# Designing an antibody Fv against the flagellar protein FliJ

Look first at one glutamate on the target. It sits on a helix, with other acids just before and after it in the sequence, and a heavy-chain arginine reaches all of them. The target is the flagellar protein FliJ from Streptococcus, and the binder is an antibody Fv.

Target sequence: MIDQEIWKKRRQLEELEEDYYRSRKKIENEKEECDYRLNDLHRMLEGKHTVASHMLSQIEGDTSMLHYRLNQLATDFSQQMDLAYRKRLDQLETEEIKAKQKYSREYRELDEELTRILAKQRHIQDKRE

Starting antibody, heavy chain then light chain: VH: QVQLQQSDAELVKPGASVKISCKASGYTSTGSRSHWAKQKPEQGLEWIGYINLYSGTTKYNEKFKGKATLTADKSSSTAYMQLNSLTSEDSAVYFCKRAGSTHWGQGTTLTVSS VL: DIQMTQSPASLSVSVGETVTITCRASENVYKFLAWYQQKQGKSPQLLVYAASKLADGVPSRFSGSGSGTQYSLKINSLQSEDFGSYYCQHYSGNPYTFGGGTRLEIK

The two are predicted to dock like this:
């Protein structure tokens, strides 16, 4: 009965460590995917900007104000993409901190209970002397 | 058009420190995280760590803690790596990479020689 | 640390052939795996991330596959510009580690 309780607590600690390890790996992957997605979005913006700029250059007359407005629109959109990206990374970094805090608390709780059970086992063994 | 420009090659004596820079130029945005890697001749690549230029968050390969210190200047989009207490084992080419980019910086050759 | 074992270490092939490079991780890396190409005297360049996603500008003759501990990079109809060194890297945990590399040479 005591041996079964020890085994159960050790398995719970093992499962907690495995879950935390998987959570850390998932968060790191989401950071990498976030980075690649931003790069893809900026490349798409540059492509659209290039096409639109080319179309403006085909219009007769002075198009300098239209080019200025196009460049301003592209800059504004780029800044919004960068802001959204930074917010997502901040969220992931916050999730990482919270996951570590949750793991540390739960690990301590299980380890303290296991320590109490092991102390009880030693007391029983001492009586058998 | 986006380029990662690293600082020039360094020739230094054992025990010295160096600071390698990596600046993103051009408008095309790169990720906020700058990774660093080491490549010795006839050896493979080793990941050193990364820094998030905006939050200041760092992650290090344990092997390089105490050897490398990553810092950044987000206003200039420049990442820095300082290498301390240099020995001949630190002689290598050091690369930076902004996360999400398909291209790395051109590399910075460090030679530690007495 | 997760060890990445890459094979073969070198390979001599002709233009137009199909090659496969493999990478074995010492533990599950959950498809958090990238492939890089490095030509002589140049910096590495990303080919594949997330085990199978091609990076921007990478020709479709490149493909990545795998899961768990076993991953592969396949190059169909090899071109002259494909010769150089290839590295796998996991980003599944700290530290990220690279395979030992594969030198792809003209036969």
């Amino acid at each position: 009965m005591i041996d079964q309780e020890i085994w159960k607590k050790r398995r719970q600690l093992e499962e907690l460590e495995e879950d935390y390890y998987r959570s850390r790996k998932k968060i790191e992957n989401e950071k990498e995917e976030c980075d690649y997605r931003l790069n893809d979005l900026h490349r798409m913006l540059e492509g659209k900007h290039t096409v639109a700029s080319h179309m403006l250059s085909q219009i007769e007359g002075d198009t300098s104000m239209l080019h200025y407005r196009l460049n301003q629109l592209a800059t504004d959109f780029s800044q919004q993409m960068d802001l959204a990206y930074r917010k997502r990374l901040d969220q992931l970094e916050t999730e990482e901190i919270k996951a570590k805090q949750k793991y540390s608390r739960e690990y301590r709780e299980l380890d303290e209970e296991l320590t109490r059970i092991l102390a009880k086992q030693r007391h029983i063994q001492d009586k058998r002397e | 058009q986006v380029q990662l420009q690293q600082s020039d090659a360094e020739l230094v004596k054992p025990g010295a420190s160096v600071k390698i820079s990596c600046k993103a130029s051009g408008y095309t945005s790169t990720g906020s995280r700058s990774h660093w890697a080491k490549q010795k001749p006839e050896q493979g690549l080793e990941w050193i760590g990364y820094i998030n230029l905006y939050s200041g968050t760092t992650k290090y390969n344990e092997k390089f803690k105490g050897k490398a210190t990553l810092t950044a200047d987000k206003s200039s989009s420049t990442a820095y790596m300082q290498l301390n207490s240099l020995t001949s084992e630190d002689s290598a080419v050091y690369f930076c990479k902004r996360a999400g980019s398909t291209h790395w910086g051109q590399g910075t050759t460090l030679t530690v020689s007495s | 640390d997760i060890q990445m074992t890459q094979s073969p270490a070198s390979l001599s092939v002709s233009v137009g052939e199909t090659v496969t490079i493999t990478c074995r991780a010492s533990e599950n890396v959950y498809k958090f795996l990238a492939w890089y190409q490095q030509k002589q005297g140049k910096s590495p360049q990303l080919l594949v991330y997330a085990a199978s996603k091609l990076a921007d500008g990478v020709p479709s003759r490149f493909s990545g596959s795998g899961s768990g501990t076993q991953y592969s990079l396949k190059i169909n109809s090899l071109q002259s510009e494909d010769f150089g060194s290839y590295y796998c890297q996991h980003y599944s945990g700290n530290p990220y580690t690279f395979g030992g590399g594969t030198r792809l040479e003209i036969k």

That glutamate is target Glu32. Heavy-chain Arg33 forms salt bridges with it and with Glu28 and Asp35. Basic target residues, Lys25, Lys31 and Arg43, lie among these acids, and a second helical stretch offers Tyr85, Arg86 and Glu93. So this is a charged, mixed surface, and each position must be read by its own neighbors.

Every verdict on binding here is a prediction, drawn from how a modelled interface scores; the structures are computed too, and nothing has been measured. Residues are numbered straight along each chain. Each trial starts from the current lead, which changes only when a substitution beats it.

## Trial 1: heavy-chain Ser55 to Asp

We begin in CDR-H2, where heavy-chain Ser55 hydrogen-bonds to target Glu93. The substitution keeps the side chain small but makes it acidic.

Asp55 is predicted to bind far worse, so the starting design remains the current lead. The model gives no reliable placement for the variant, so there are no new contacts to read. The likely problem is charge: an acid now faces an acid.

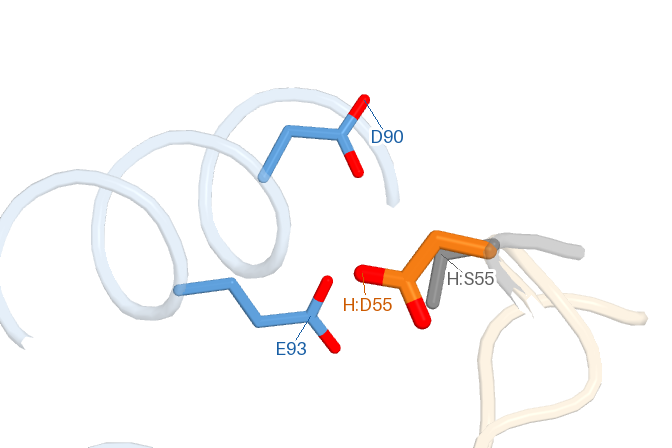
Heavy-chain Ser55 to Asp, old side chain gray, new one orange and target residues Asp90 and Glu93 blue, with the variant laid onto the earlier design's pose. In every panel, a dashed line is a polar contact in that particular model; the discussion ignores those that don't recur across predictions.

## Trial 2: heavy-chain Ser55 to Val

Same position, same hydrogen bond to Glu93. This time the new side chain is neutral, compact and nonpolar.

Val55 comes out far behind in the prediction, and the current lead stands. Again the modelled pose is too uncertain to interpret. Valine's side chain cannot hydrogen-bond, which probably leaves Glu93 without its partner.

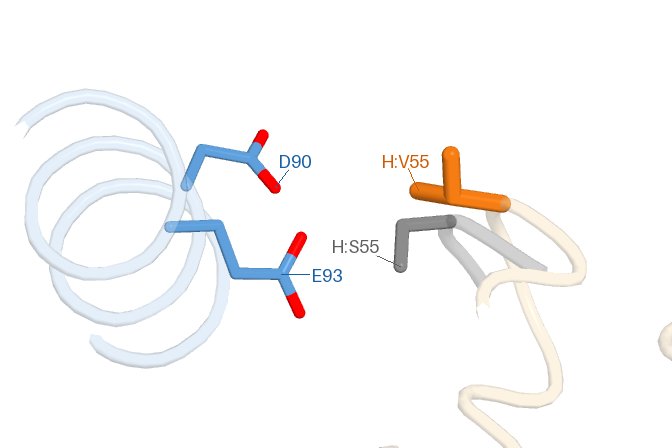
Heavy-chain Ser55 to Val near target Asp90 and Glu93, with the variant laid onto the earlier design's pose.

## Trial 3: heavy-chain Ser55 to Trp

Once more at Ser55, we now try the largest side chain available, an aromatic one, in place of the small partner of Glu93.

Trp55 is computed to be strongly unfavorable, and the current lead is unchanged. No dependable pose emerges here either. Size is the probable culprit, since tryptophan needs far more room than serine.

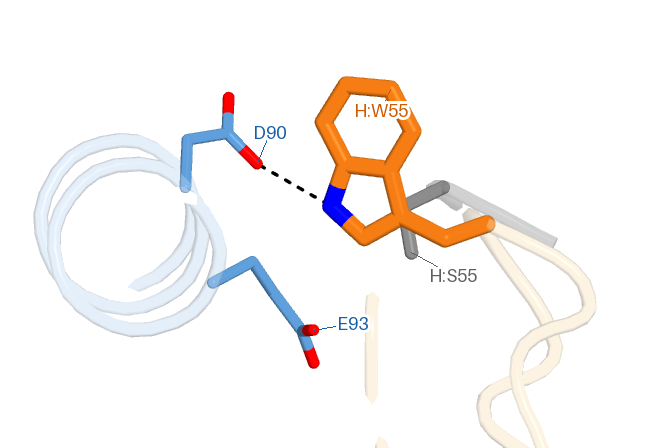
Heavy-chain Ser55 to Trp, with target Asp90 and Glu93.

## Trial 4: heavy-chain Tyr27 to Trp

Heavy-chain Tyr27, in CDR-H1, sits at the margin of the interface, with only a faint contact to target Glu46. The substitution trades one aromatic side chain for a bigger one.

By the model, Trp27 is about as likely to bind as Tyr27, so the current lead stays. The new ring does reach more of the target, resting against Leu45, Glu46 and Ala74. Elsewhere, heavy-chain Ser29 loses its contact with His42, while heavy-chain His35 gains a hydrogen bond to Glu32. Extra contact at this edge seems to buy little.

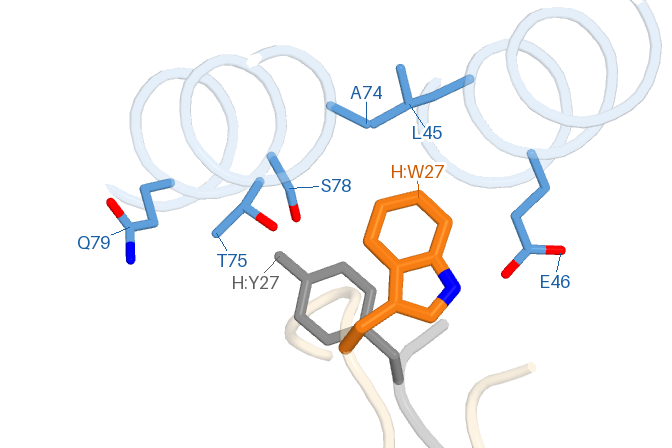
Heavy-chain Tyr27 to Trp, with target Leu45, Glu46, Ala74, Thr75, Ser78 and Gln79.

## Trial 5: heavy-chain Asn52 to Ala with light-chain Ser92 to Gly

Here two substitutions arrive together. Heavy-chain Asn52, in CDR-H2, hydrogen-bonds to target Glu93; light-chain Ser92, in CDR-L3, hydrogen-bonds to target Lys25. Both are cut back to almost nothing.

The pair is predicted to diminish binding greatly, and the current lead holds. The model cannot settle on a pose. Both new residues lack a side chain that can hydrogen-bond, which may explain the drop, but the trial cannot say which loss matters more.

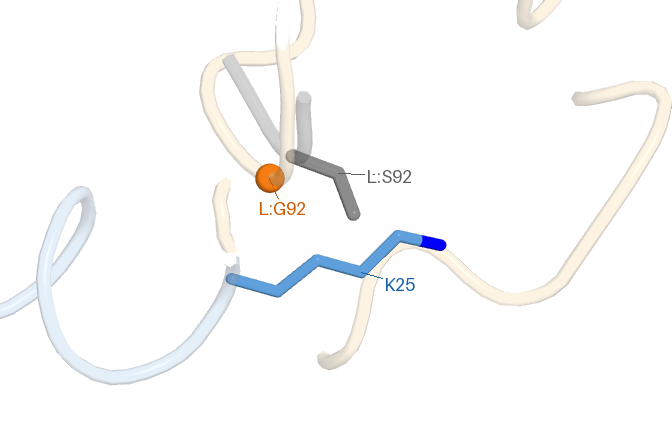
Light-chain Ser92 to Gly beside target Lys25, with the variant laid onto the earlier design's pose.

## Trial 6: heavy-chain Gly100 to Ser

Heavy-chain Gly100 lies in CDR-H3, and its backbone hydrogen-bonds to target Asn39. Serine adds a small polar side chain.

Ser100 is predicted to bind worse, and the current lead is kept. No pose is firm enough to show what replaces the old contact. Perhaps even a small side chain crowds a spot that glycine leaves open.

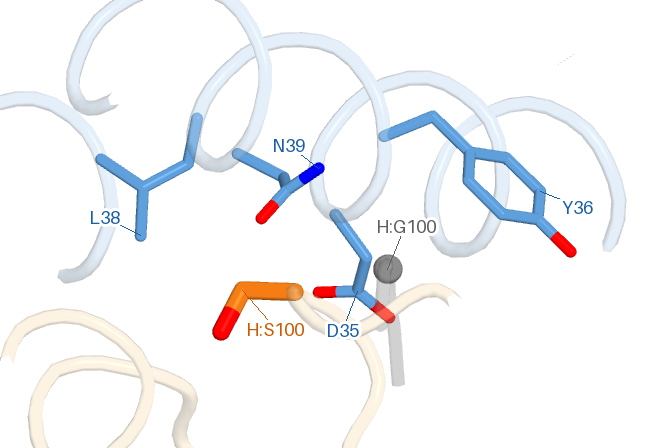
Heavy-chain Gly100 to Ser near target Asp35, Tyr36, Leu38 and Asn39, with the variant laid onto the earlier design's pose.

## Trial 7: heavy-chain Ser32 to Ile with light-chain Ser92 to Asp

Another pair. Heavy-chain Ser32, in CDR-H1, lies against target Tyr85 and hydrogen-bonds to it through its backbone. Light-chain Ser92 still hydrogen-bonds to Lys25. One substitution adds greasy bulk, the other a negative charge.

Together they come out ahead in the prediction, and this design becomes the current lead. Ile32 keeps its Tyr85 contacts and adds Leu89. Asp92 forms a salt bridge with Lys25 and a hydrogen bond to Asn29, although light-chain Glu27, Asn28 and Tyr30 lose contacts nearby. Nonpolar meeting nonpolar and acid meeting base would both make sense, but the credit cannot be divided.

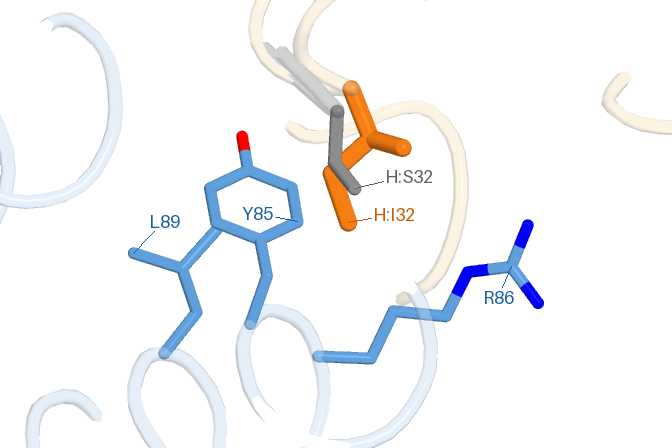
Heavy-chain Ser32 to Ile, with target Tyr85, Arg86 and Leu89.

## Trial 8: light-chain Phe32 to Arg

In the current lead, light-chain Phe32, in CDR-L1, rests against target Asn29 and Glu33. The substitution swaps its ring for a long, positively charged side chain.

Arg32 is predicted to boost binding, and it joins the current lead. It stays against Asn29 and forms a salt bridge with Glu33, while light-chain Tyr96 gives up a hydrogen bond to Glu28. A polar side chain probably suits these polar neighbors better than phenylalanine does.

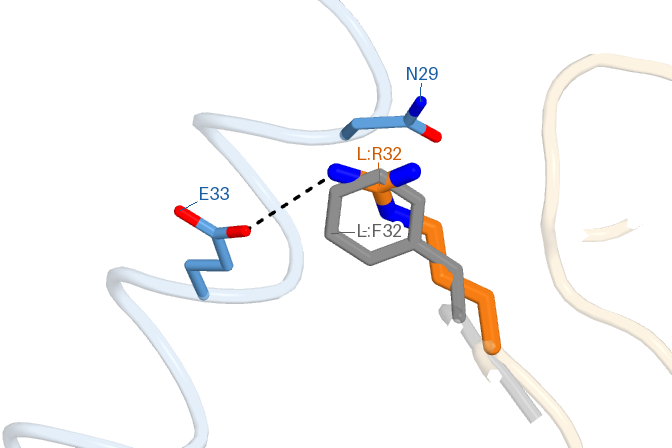
Light-chain Phe32 to Arg, with target Asn29 and Glu33.

## Trial 9: heavy-chain Tyr54 to Trp

Heavy-chain Tyr54, in CDR-H2, lies against target Arg86. The substitution keeps an aromatic ring and enlarges it.

The model calls this one level, neither more nor less likely to bind, so the current lead does not move. Trp54 covers Arg86 just as tyrosine did. Small exchanges occur elsewhere: heavy-chain Arg33 regains a salt bridge with Glu28, while light-chain Gly93 loses a backbone hydrogen bond to Asn29. Either aromatic side chain apparently does the same job.

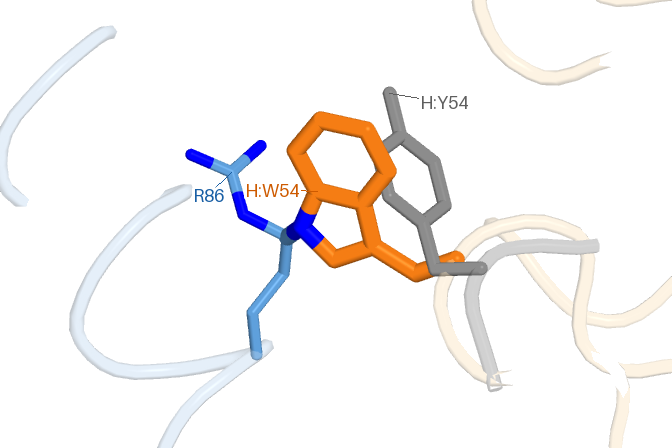
Heavy-chain Tyr54 to Trp, with target Arg86.

## Trial 10: light-chain Tyr91 to Glu

Light-chain Tyr91, in CDR-L3, sits against target Glu32 and Tyr36. The substitution replaces its ring with an acid.

Glu91 is computed to be unfavorable, and the current lead stays. The new side chain keeps Tyr36 and finds a salt bridge with Arg43, but the whole pose shifts, and heavy-chain Tyr50 and Lys59 lose their contacts with Glu28. A negative charge placed near Glu32 likely costs more than the new salt bridge returns.

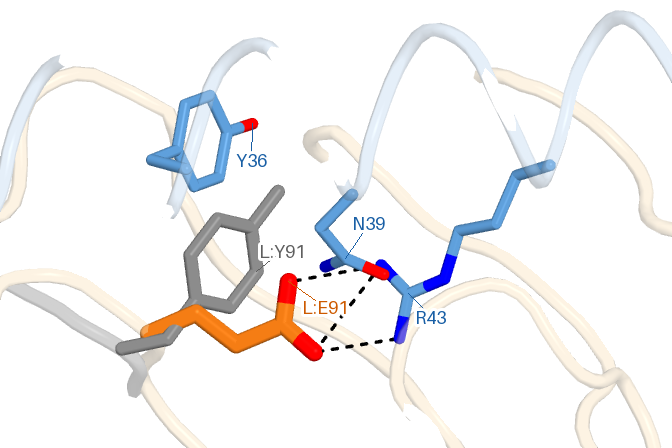
Light-chain Tyr91 to Glu, with target Tyr36, Asn39 and Arg43 and the old binder laid onto the new pose.

## Trial 11: heavy-chain Arg33 to His with heavy-chain Gly100 to Asn

Back to the arginine we opened with. In the current lead, heavy-chain Arg33 forms salt bridges with target Glu32 and Asp35 and rests against Lys31. Heavy-chain Gly100 is only marginally in contact with Asn39. Both change at once.

The pair is predicted to bind far worse, leaving the current lead in place. There is no pose worth interpreting. Histidine is shorter and usually carries less positive charge, so weaker pairing with the acids is a fair guess, but asparagine at 100 may share the blame.

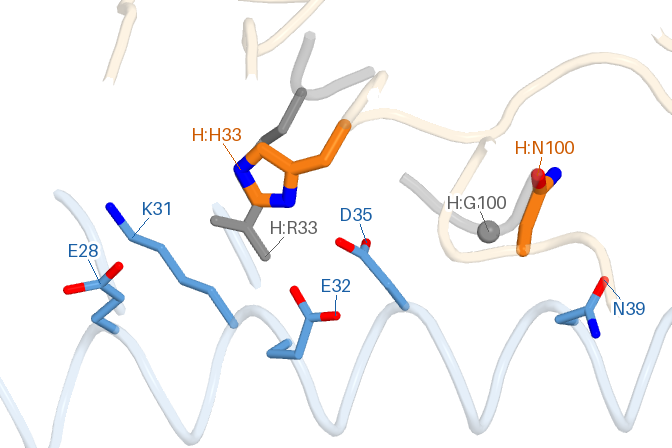
Heavy-chain Arg33 to His and Gly100 to Asn, with target Glu28, Lys31, Glu32, Asp35 and Asn39.

## Trial 12: heavy-chain Ser101 to Pro

Next door in CDR-H3, heavy-chain Ser101 has no lasting contact with the target. The substitution gives it a rigid, nonpolar ring.

Pro101 is more likely to bind, by the model, and becomes part of the current lead. It now rests against Tyr36 and Asn39. Heavy-chain Arg33 also regains its salt bridge with Glu28, while light-chain Tyr49 loses a hydrogen bond to Asp40. The simplest reading is that proline offers Tyr36 a nonpolar surface that serine lacked.

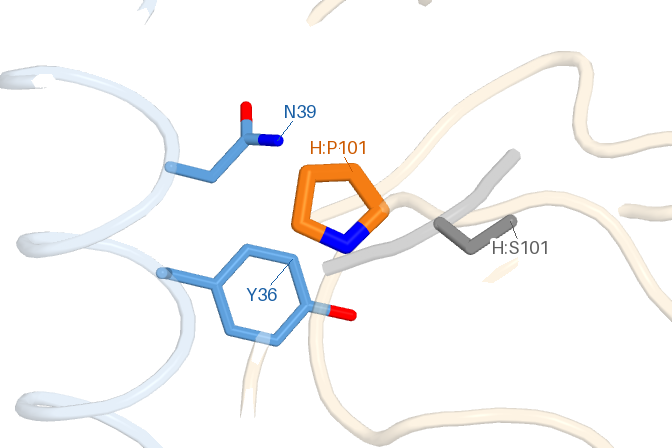
Heavy-chain Ser101 to Pro, with target Tyr36 and Asn39 and the old binder laid onto the new pose.

## Trial 13: light-chain Tyr96 to Arg

Light-chain Tyr96, in CDR-L3, hydrogen-bonds to target Glu28 and Glu32 and lies against Glu32. The substitution gives up the ring for a positive charge.

Arg96 is computed to be favorable, and it enters the current lead. It forms a salt bridge with Glu32, and light-chain Asn94 picks up a hydrogen bond to Glu28. Opposite charges probably account for the gain.

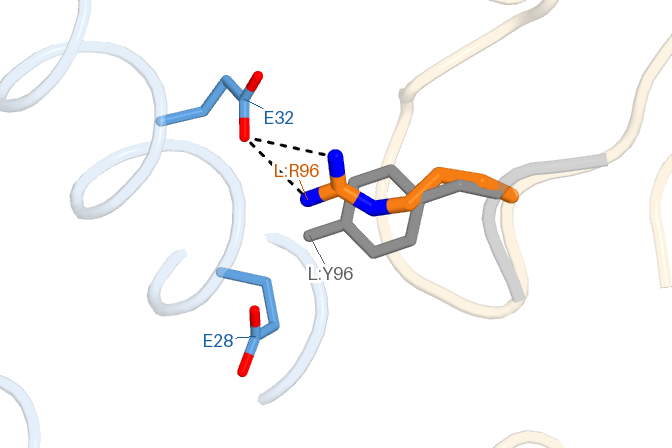
Light-chain Tyr96 to Arg, with target Glu28 and Glu32.

## Trial 14: heavy-chain Thr57 to Arg

Heavy-chain Thr57, in CDR-H2, hydrogen-bonds to target Glu93 and lies against it. On paper, an arginine beside a glutamate looks attractive.

Arg57 comes out behind in the prediction, and the current lead is retained. The new side chain touches Glu93 and Ile97, but the hydrogen bond is gone and no salt bridge replaces it. Arginine may simply be too long to pair well from here.

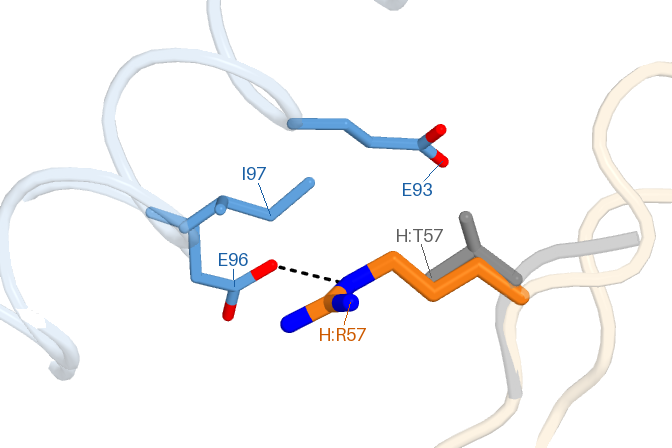
Heavy-chain Thr57 to Arg, with target Glu93, Glu96 and Ile97.

## Trial 15: light-chain Arg32 to Gln

We return to light-chain position 32. In the current lead, Arg32 rests against target Asn29 and no longer shows its salt bridge with Glu33. Glutamine stays polar but drops the charge.

The prediction barely distinguishes the two, so the current lead keeps Arg32. Gln32 has no stable contact of its own, while light-chain Arg96 gains a salt bridge with Glu28. The charge at 32 seems dispensable in this setting.

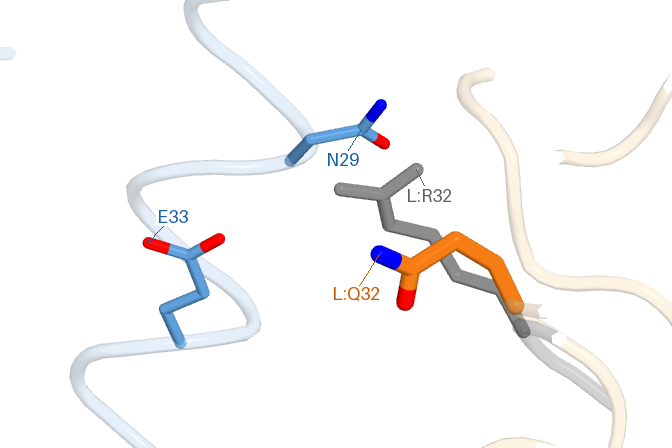
Light-chain Arg32 to Gln, with target Asn29 and Glu33.

## Trial 16: heavy-chain Ala99 to Phe

Heavy-chain Ala99, in CDR-H3, sits against target Asp35. The substitution puts a large aromatic ring where there was a single methyl group.

Phe99 is predicted to diminish binding severely, and the current lead survives. The ring lands against Asn39 instead of Asp35, and heavy-chain Ile32 and Tyr54 both lose Arg86. Bulk at this spot probably disturbs the fit around it.

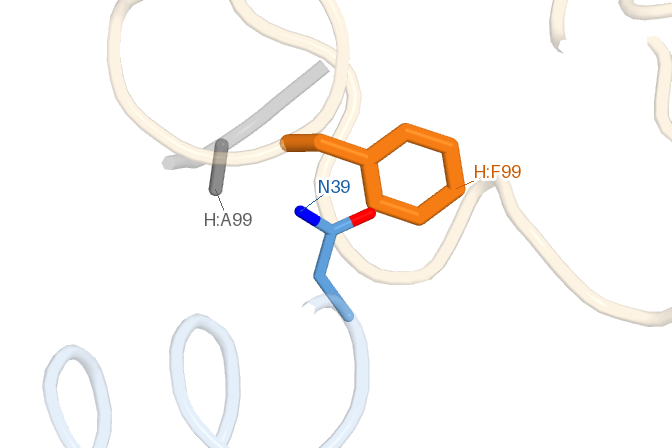
Heavy-chain Ala99 to Phe, with target Asn39 and the old binder laid onto the new pose.

## Trial 17: heavy-chain Tyr54 to Arg with light-chain Asn94 to Lys

One more pair. Heavy-chain Tyr54 lies against target Arg86, and light-chain Asn94 hydrogen-bonds to Glu28. Both become positively charged.

Together they are predicted to bind worse, and the current lead remains. Arg54 gains a salt bridge with Asp90 but still sits against Arg86, a like charge. Lys94 turns to Tyr21, and its contacts with Glu28 disappear, as does heavy-chain Arg33's salt bridge there. Either change could be responsible.

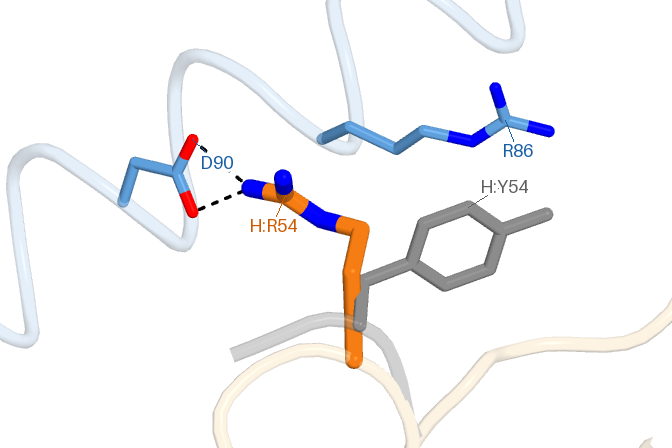
Heavy-chain Tyr54 to Arg, with target Arg86 and Asp90.

## The overall best

The best design is the one that emerged from Trial 13. It carries heavy-chain Ser32 to Ile and Ser101 to Pro, with light-chain Phe32 to Arg, Ser92 to Asp and Tyr96 to Arg. It is predicted to bind far better than the starting antibody.

Final antibody, heavy chain then light chain: VH: QVQLQQSDAELVKPGASVKISCKASGYTSTGIRSHWAKQKPEQGLEWIGYINLYSGTTKYNEKFKGKATLTADKSSSTAYMQLNSLTSEDSAVYFCKRAGPTHWGQGTTLTVSS VL: DIQMTQSPASLSVSVGETVTITCRASENVYKRLAWYQQKQGKSPQLLVYAASKLADGVPSRFSGSGSGTQYSLKINSLQSEDFGSYYCQHYDGNPRTFGGGTRLEIK

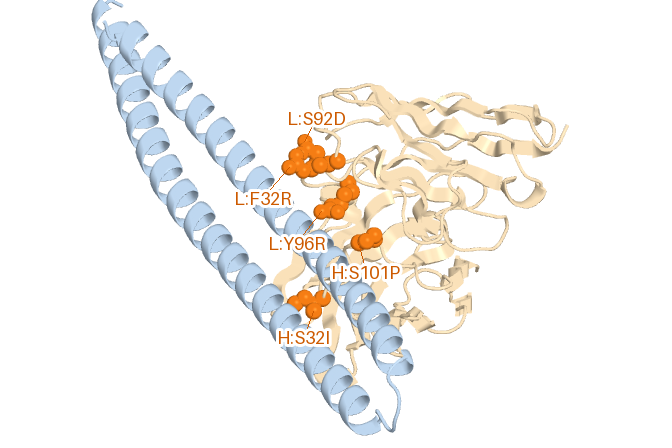
The whole final complex, target pale blue and binder pale orange, with side chains that differ from the start as orange spheres.

## What this target wants from a binder

Around target Glu28, Glu32 and Asp35, the predictions favor positive charge: arginine at light-chain 96, and probably at heavy-chain 33, though histidine there was tried only alongside another change. Avoid an acid at light-chain 91, where tyrosine does better.

Near Lys25, an acid at light-chain 92 looks promising, and so does a nonpolar side chain at heavy-chain 32 against Tyr85 and Leu89, but those two arrived together. Light-chain 32 favors a polar side chain, charged or not, over phenylalanine.

Around Glu93, keep heavy-chain Ser55 small, neutral and able to hydrogen-bond, and keep Thr57 rather than arginine. Asn52 may matter too, but it was never tested alone. Against Arg86, heavy-chain 54 accepts either tyrosine or tryptophan; arginine is doubtful.

In CDR-H3, leave Gly100 bare and Ala99 small, and let proline at 101 meet Tyr36. The broader lesson is to match each side chain to its immediate neighbors: an opposite charge nearby helps only when the side chain can actually pair with it.